User: A tryptophan lies at the heart of a largely helical site on the flagellar protein FliJ from Salipiger marinus. What does a minibinder need to fit around it?

Target: MTGKTSDLGELRHITSLLRARALEDVRRERLEEDRLRAEQGEIDRMREAARSAAQAVSLQRLIGADTLWQGWLTSRRMEINRQMAMVRARQAHHLAVARLAFSRDEAVASLQSRERQARQSDAERQQAQKLEALLFLRRLQAVDQAETS

Starting binder: VEEELRKTLREARRAVEDGDPSKALRYASAFFETFPAIRASGDDDDDETDELLDEFEALLRSMS

Folding the sequences together gives this model.
């Protein structure tokens, strides 16, 4: 990338925004996965609690309700498993985008740093050349003064 | 005591109507977990608690 400093700064702005967006997408999917895992844990607790309640009360009426409840918990757990698979697929995509965005932002930052260092080195070289020229002129003047005096 | 079961069932039903399965799950679980102890206490009419259980079963079928 050999463009002007303003072009590289604009590119860095774009890559930094894309990196930030990609990281926010990863964070959002991580939060959704955490929510789904918490619901899975609640379903597992509810299944165990229902077994304990059914064992505590030997009511024939409750057997029908327990059967329906266990069926519903099974269906809900299957739906959450499906949603978790979707979240994990989206996480894989967003992580890939984030890795690319991070690599691009680092590359632009490295180019900015190298350009800044090259400008500093060029300025130092020009300053040294100027000093060398001035010292040469001073020697010429000193030689002339010694010959005419 | 039965009033608390009825309120819990009403909240579960409302959550189903609102399309909030997590809330419906929590209230329905609370109903199922507490029903046996309340029934076993003998403080409430068995016919009224049987009606609540019928309503709970109907709610579960609507959720399936």
């Amino acid at each position: 990338m050999t463009g002007k400093t303003s072009d590289l700064g604009e590119l860095r702005h774009i890559t930094s925004l894309l990196r930030a967006r990609a990281l926010e997408d990863v964070r959002r999917e991580r939060l959704e996965e955490d929510r789904l895992r918490a619901e899975q844990g609640e379903i597992d607790r509810m299944r165990e609690a229902a077994r304990s309640a059914a064992q505590a009360v030997s009511l024939q009426r409750l057997i029908g309700a327990d059967t329906l409840w266990q069926g519903w918990l099974t269906s809900r757990r299957m739906e959450i498993n499906r949603q978790m698979a979707m979240v994990r697929a989206r996480q894989a995509h967003h992580l890939a985008v984030a890795r690319l965005a991070f690599s691009r932002d680092e590359a632009v930052a490295s180019l900015q740093s190298r350009e800044r260092q090259a400008r500093q080195s060029d300025a130092e070289r020009q300053q040294a050349q100027k000093l060398e020229a001035l010292l040469f002129l001073r020697r010429l003047q000193a030689v002339d003064q010694a010959e005419t005096s | 005591v039965e009033e608390e079961l009825r309120k819990t069932l009403r909240e579960a039903r409302r959550a189903v109507e609102d399309g909030d399965p997590s809330k419906a799950l929590r209230y329905a679980s609370a109903f199922f977990e507490t029903f046996p102890a309340i029934r076993a206490s003998g403080d409430d009419d068995d016919d009224e608690t049987d009606e609540l259980l019928d309503e709970f079963e109907a709610l579960l079928r609507s959720m399936s």

Reply: All structures and outcomes here are computed predictions, untested by experiment. That tryptophan is target Trp69, and the binder's second and third helices cover it. Target Met46, Leu68 and Trp72 extend the nonpolar surface, with Glu39 and Arg61 toward opposite ends. Each variant mutates the incumbent, the best binder so far.

User: Binder Ser29 touches target Met46 and Trp69, while binder Glu33 touches target Ala49 and forms a salt bridge with Arg45. Is predicted binding gained or reduced with S29N/E33L?

Reply: Gained, making this the incumbent. Asn29 keeps the same partners, and Leu33 stays against target Ala49 without the salt bridge. Leucine may suit this alanine-rich stretch, though neither mutation can be credited alone.

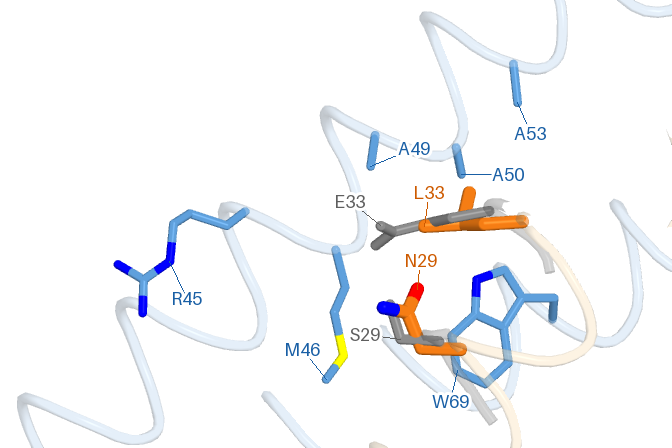
S29N/E33L near target Arg45, Met46, Ala49 and Trp69, with old side chains gray, new ones orange and target residues blue. Dashes in these pictures mark polar contacts in a single prediction; only those that persist from model to model count as bonds in the text.

User: Binder Glu57 pairs with target Arg61, hydrogen-bonds to Ala65's backbone and rests against Ala65 and Leu68. Can the E57K variant out-bind the incumbent?

Reply: No, it is predicted to fall far short, and no reliable bound arrangement emerges. Reversing the charge beside target Arg61 may be more than this particular design can absorb.

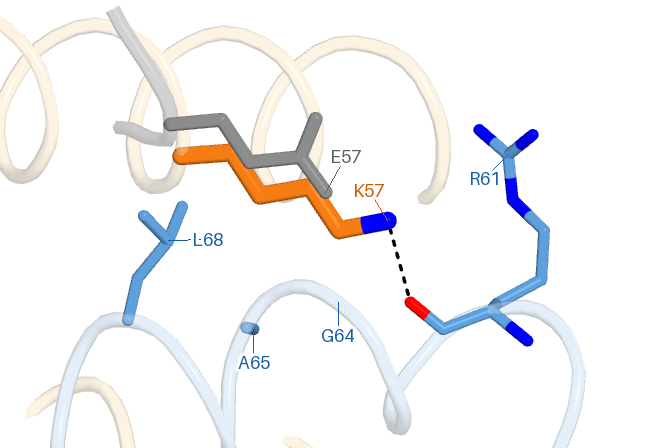
E57K with target Arg61, Ala65 and Leu68.

User: Binder Leu25 contacts target Ile43, Met46, Trp69, Trp72 and Arg76. Is complex formation favoured or disfavoured by L25A?

Reply: Favoured in the prediction, so L25A is carried forward. Ala25 reaches only target Met46 and Trp72, but binder Arg26 now meets target Met46, and binder Phe56 meets target Ala65. The helices may settle differently around the smaller side chain.

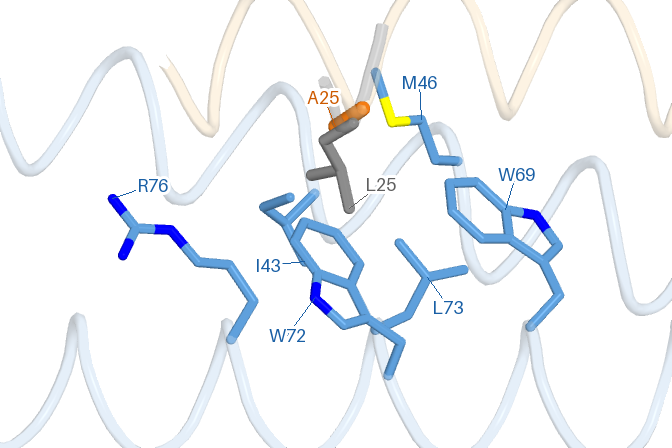
L25A among target Ile43, Met46, Trp69, Trp72 and Arg76.

User: Binder Val16, in the first helix, has no lasting target contact. Is the V16F variant expected to keep, gain or lose binding?

Reply: Likely to keep it, so the incumbent stays. Phe16 also lacks a steady partner, and a new contact between binder Phe56 and target Trp69 brings no evident advantage.

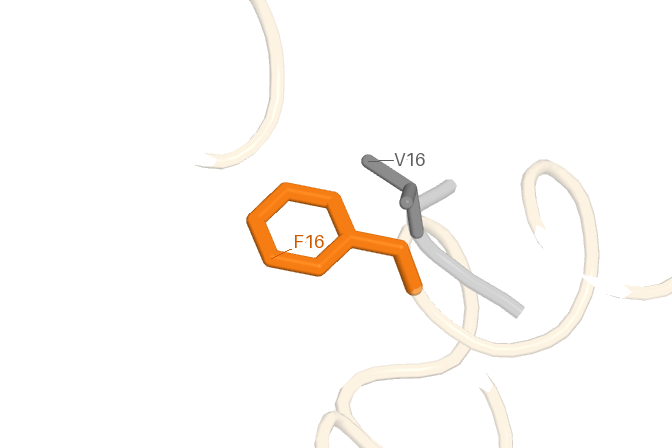
V16F, with no target residue near enough to draw.

User: Binder Ala28 lies against target Trp69, and binder Asp54 forms a salt bridge with target Arg61. Should A28V/D54S be avoided?

Reply: Yes, predicted binding drops sharply. Val28 still touches target Trp69, but binder Asn29 no longer does, and Ser54 leaves the interface. The missing salt bridge could be responsible, although the mutations are not separated.

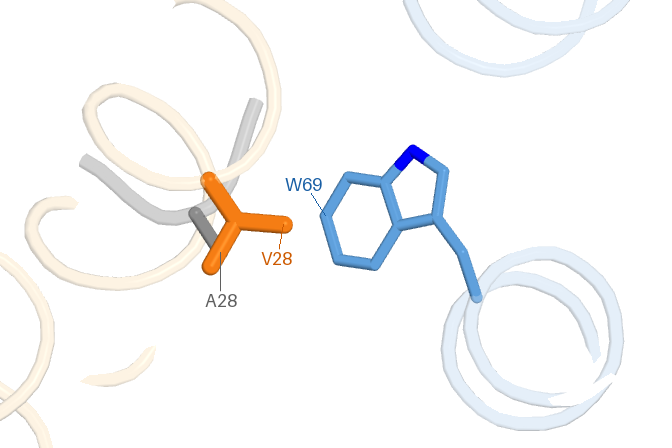
A28V beside target Trp69.

User: Binder Ala12 has no steady target partner, while binder Asp50 holds target Arg61 by a salt bridge and a backbone hydrogen bond. Is binding gained or reduced with A12W/D50F?

Reply: Greatly reduced, as modelled. Trp12 finds no partner, and Phe50 merely leans on target Arg61. Losing the polar links may hurt, as may tryptophan's bulk within the binder.

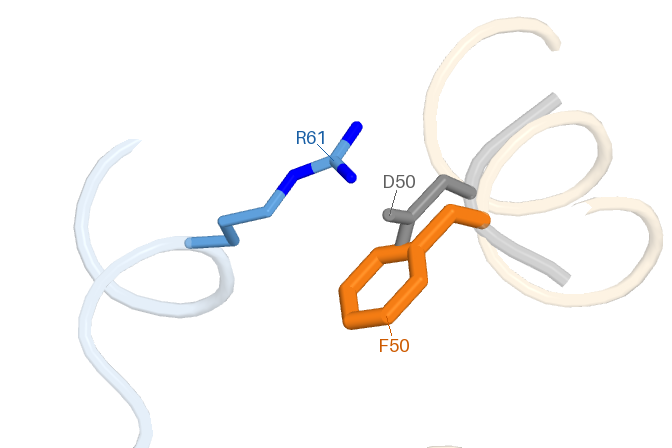
D50F beside target Arg61.

User: Binder Phe32 nestles among target Ala50, Leu62, Ala65, Asp66 and Trp69, and binder Met63 touches target Trp72. Can F32V/M63L out-bind the incumbent?

Reply: No, its predicted binding is far weaker, with no dependable placement on the target. Valine probably cannot fill the aromatic ring's space, but M63L may contribute.

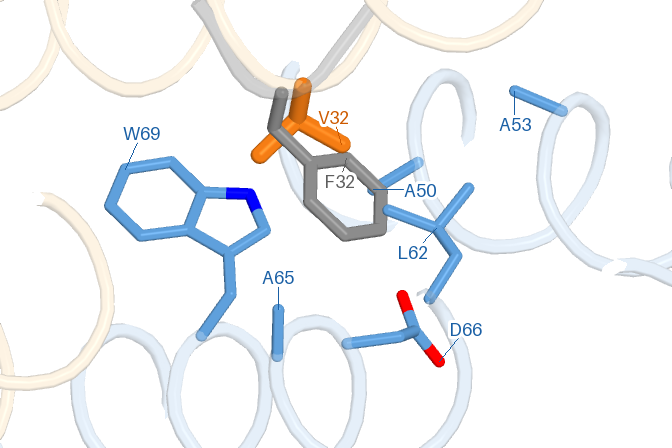
F32V among target Ala50, Leu62, Ala65, Asp66 and Trp69.

User: Binder Ala25 touches target Met46 and Trp72, binder Leu60 touches target Leu68 and Trp69, and binder Phe32 and Glu57 sit as described. Is complex formation favoured or disfavoured by A25H/F32V/E57P/L60I?

Reply: Strongly disfavoured, and the prediction offers no trustworthy complex. Several central contacts change together, and proline tends to break helices, so no single cause can be assigned.

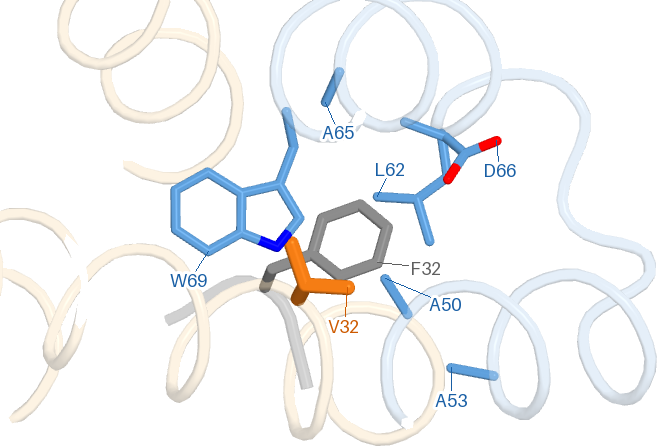
F32V, overlaid on the earlier design's pose, near target Ala50, Leu62 and Trp69.

User: Binder Arg39, in the second helix, touches target Leu59. Is R39L expected to keep, gain or lose binding?

Reply: Likely to keep it, leaving the incumbent in place. Leu39 touches target Leu59 and Arg61, while binder Pro21, Arg26 and Phe32 each give up a contact. Gains and losses may cancel.

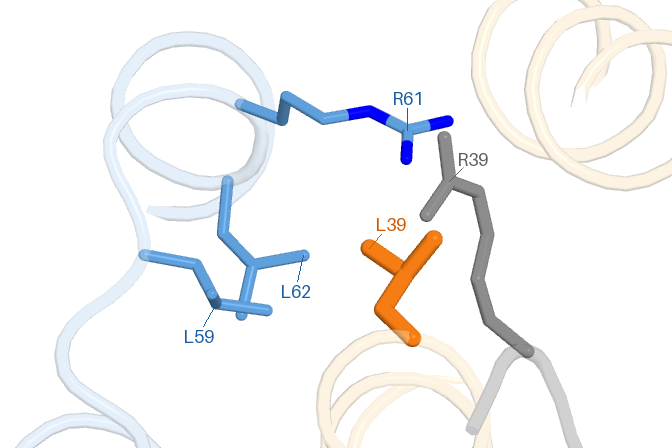
R39L with target Leu59, Arg61 and Leu62.

User: Binder Glu57 still engages target Arg61, Ala65 and Leu68. With Ala25 now in the binder, should E57K be avoided?

Reply: Not necessarily; here it is predicted to be neutral and is not adopted. Lys57 keeps target Ala65 and Leu68 and hydrogen-bonds to Ile63's backbone, perhaps offsetting the lost salt bridge. The contacts do not explain why L25A makes it tolerable.

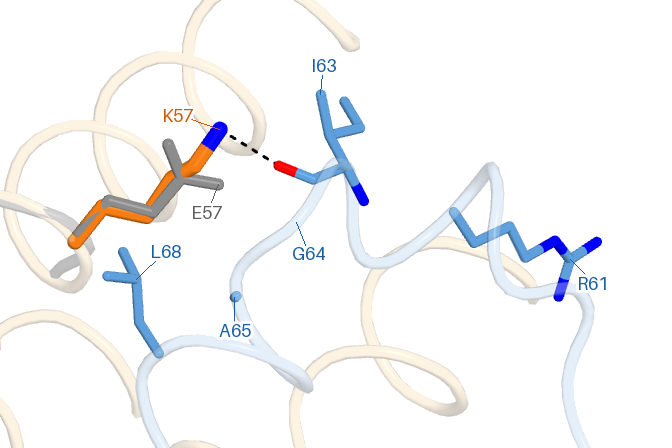
E57K with target Arg61, Ile63, Ala65 and Leu68.

User: Binder Phe35 rests on target Leu62. Is predicted binding gained or reduced with F35H?

Reply: Reduced, by a wide margin. His35 only grazes target Leu62, and binder Asp50 and Glu57 lose hydrogen bonds to the target. A smaller, more polar ring probably covers leucine poorly.

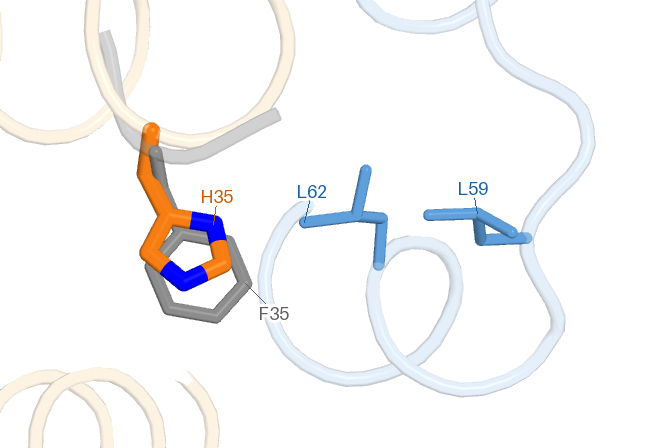
F35H near target Leu59 and Leu62.

User: Binder Ala28 faces target Trp69, and binder Pro36 touches target Val57 and Leu62. Can A28E/P36Q out-bind the incumbent?

Reply: No, it is computed to fall well short, without a credible docked structure. Both mutations put polar groups against nonpolar surface, where shedding water is probably costly.

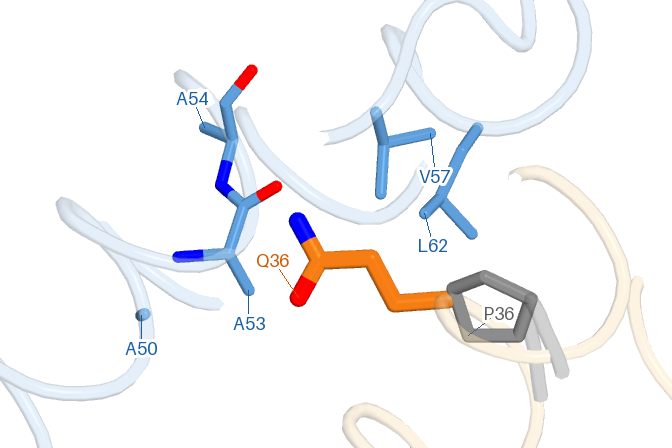
P36Q, overlaid on the earlier design's pose, near target Ala53, Val57 and Leu62.

User: Binder Ser22 hydrogen-bonds to target Glu42, binder Pro36 touches target Val57 and Leu62, and binder Val16 and Thr49 lack steady partners. Is complex formation favoured or disfavoured by V16F/S22R/P36L/T49L?

Reply: Favoured, as modelled, and all four enter the incumbent. Arg22 forms a salt bridge with target Glu42 and touches Glu39, despite the like charge of target Arg35 nearby. Leu36 adds target Ala53 and Ala54, while Phe16 and Leu49 stay off the interface. Charge pairing and wider nonpolar coverage are plausible reasons, though neither is isolated.

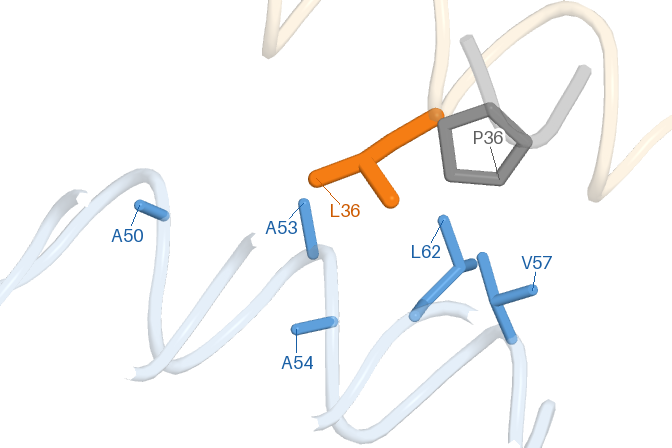
P36L with target Ala53, Ala54, Val57 and Leu62.

User: Binder Ala25 touches target Met46 and Trp72, and binder Ala28, Phe35 and Met63 touch target Trp69, Leu62 and Trp72 respectively. Is A25Y/A28V/F35W/M63G expected to keep, gain or lose binding?

Reply: Likely to keep it, so nothing is carried forward. Tyr25 adds target Trp69, Leu73 and Arg76 and hydrogen-bonds to Trp72's backbone. Val28 and Trp35 retain their partners, while Gly63 hardly reaches target Trp72. Opposing effects may balance. The tolerance of Val28 casts suspicion on D54S earlier, although the backgrounds differ.

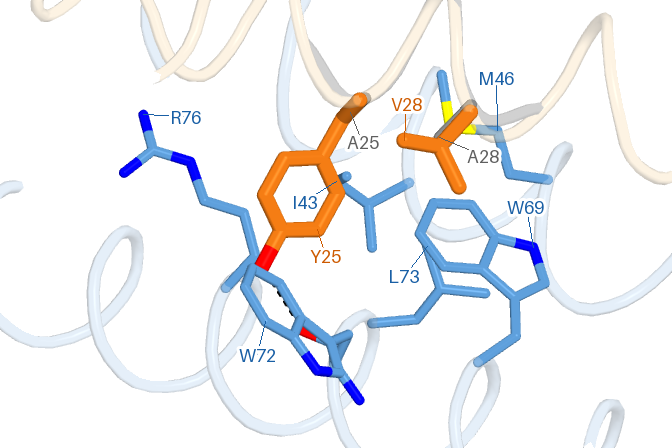
A25Y/A28V near target Met46, Trp69, Trp72, Leu73 and Arg76.

User: Binder Phe32 now contacts target Ala50, Ala65, Asp66 and Trp69, and the binder's own Arg61 touches target Leu68. Should F32Q/R61E be avoided?

Reply: Yes, predicted binding drops. Gln32 hydrogen-bonds to target Trp69 and lies against it but loses the other partners, whereas Glu61 keeps target Leu68. That points toward the missing ring, without excluding a charge effect.

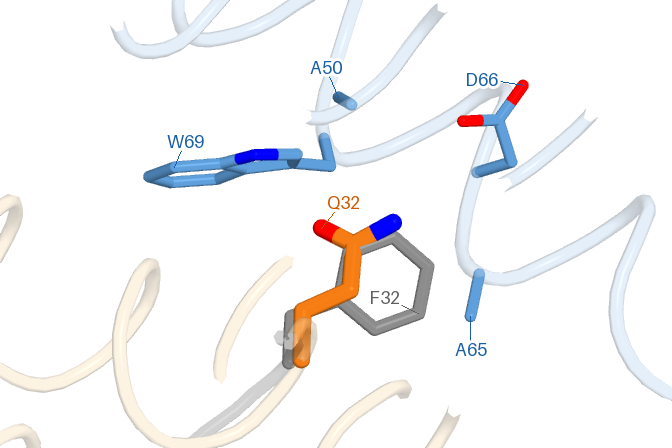
F32Q with target Ala50, Ala65, Asp66 and Trp69.

User: Binder Glu57 engages target Arg61, Ala65 and Leu68, and binder Leu60 spans target Leu68 and Trp69. Is predicted binding gained or reduced with E57Y/L60S?

Reply: Severely reduced, with no convincing fit to examine. The pair removes both a salt bridge and a nonpolar side chain, and either loss could matter.

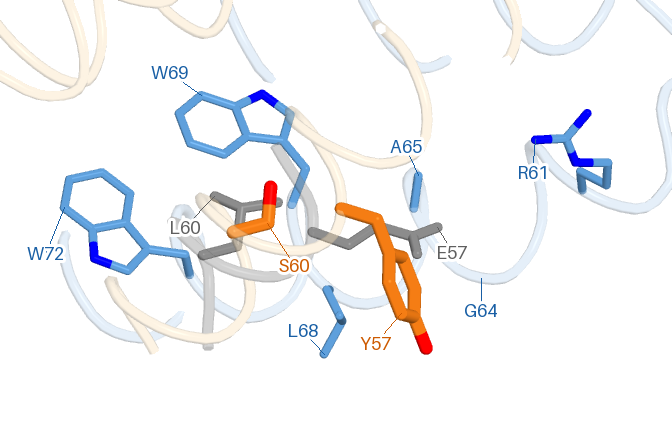
E57Y/L60S near target Arg61, Ala65, Leu68 and Trp69.

User: Can L60K, changing only the binder leucine against target Leu68 and Trp69, out-bind the incumbent?

Reply: No, it trails far behind in the prediction, and its position on the target is uncertain. This isolates binder position 60, where the nonpolar surroundings probably cannot accommodate a charge.

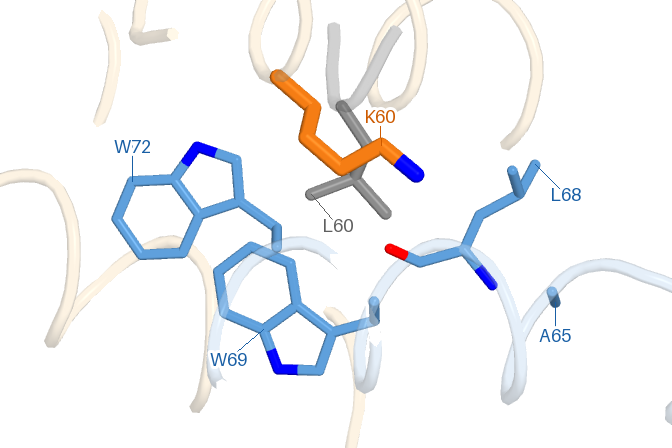
L60K with target Ala65, Leu68, Trp69 and Trp72.

User: Binder Glu57 retains its links to target Arg61, Ala65 and Leu68. With V16F/S22R/P36L/T49L in place, is complex formation favoured or disfavoured by E57K?

Reply: Favoured in this prediction, giving a new incumbent. Lys57 again hydrogen-bonds to target Ile63's backbone and touches Ala65 and Leu68. Target Arg61 now meets binder Arg39 and gains a backbone hydrogen bond with binder Asp44. These alternative partners may make the glutamate dispensable.

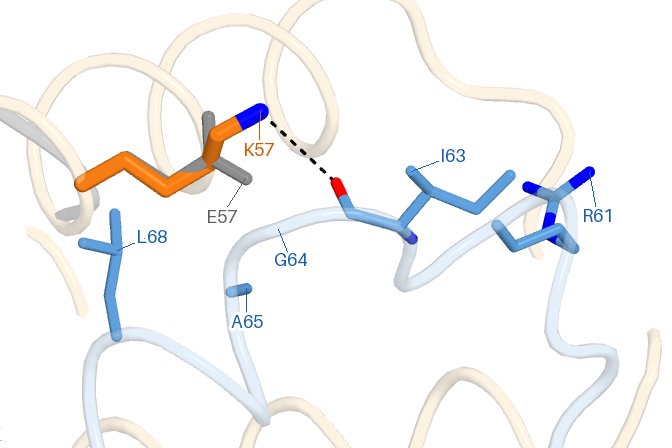
E57K beside target Arg61, Ile63, Ala65 and Leu68.

User: Binder Met63 lies against target Trp72 and makes a backbone hydrogen bond to it. Is M63N expected to keep, gain or lose binding?

Reply: Likely to keep it, and the incumbent stands. Asn63 retains the hydrogen bond without the packing, while binder Phe16 reaches target Trp72, possibly compensating.

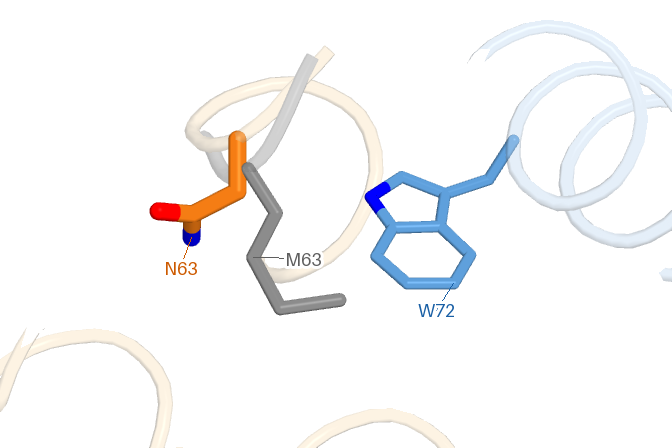
M63N beside target Trp72.

User: Which design is best overall?

Reply: The one carrying V16F/S22R/L25A/S29N/E33L/P36L/T49L/E57K, which has a confidently modelled interface and is predicted to bind far better than the starting binder.

Final binder: VEEELRKTLREARRAFEDGDPRKAARYANAFFLTFLAIRASGDDDDDELDELLDEFKALLRSMS

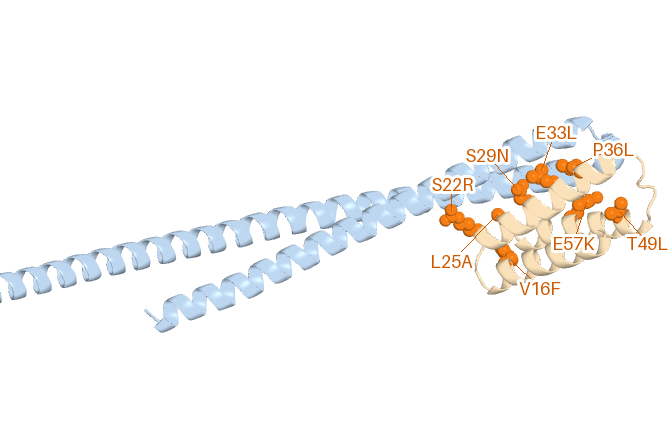
The final complex, with the target pale blue, the binder pale orange and side chains that differ from the start as orange spheres.

User: What does this target want from a binder?

Reply: The predictions favour nonpolar coverage around target Trp69, with an aromatic ring at binder position 32 and leucine at 60. Leu60 has direct support, whereas Phe32 changes only alongside other residues. Binder Leu33 and Leu36 suit the target's alanine-rich stretch, and binder position 35 favours a large nonpolar ring, although its contact is absent from the final complex. Alanine beats leucine at binder position 25, yet tyrosine is tolerated in combination, and position 63 is permissive.

At the edges, the favoured design pairs binder Arg22 and Arg26 with target Glu42, and binder Asp44 with target Arg61. Lysine at binder position 57 harms, ties or helps depending on the surrounding sequence. The predictions argue against a charge at binder position 60, histidine at 35, and combinations that shrink Phe32, make positions 28 and 36 polar, or strip acidic partners from target Arg61 without replacement.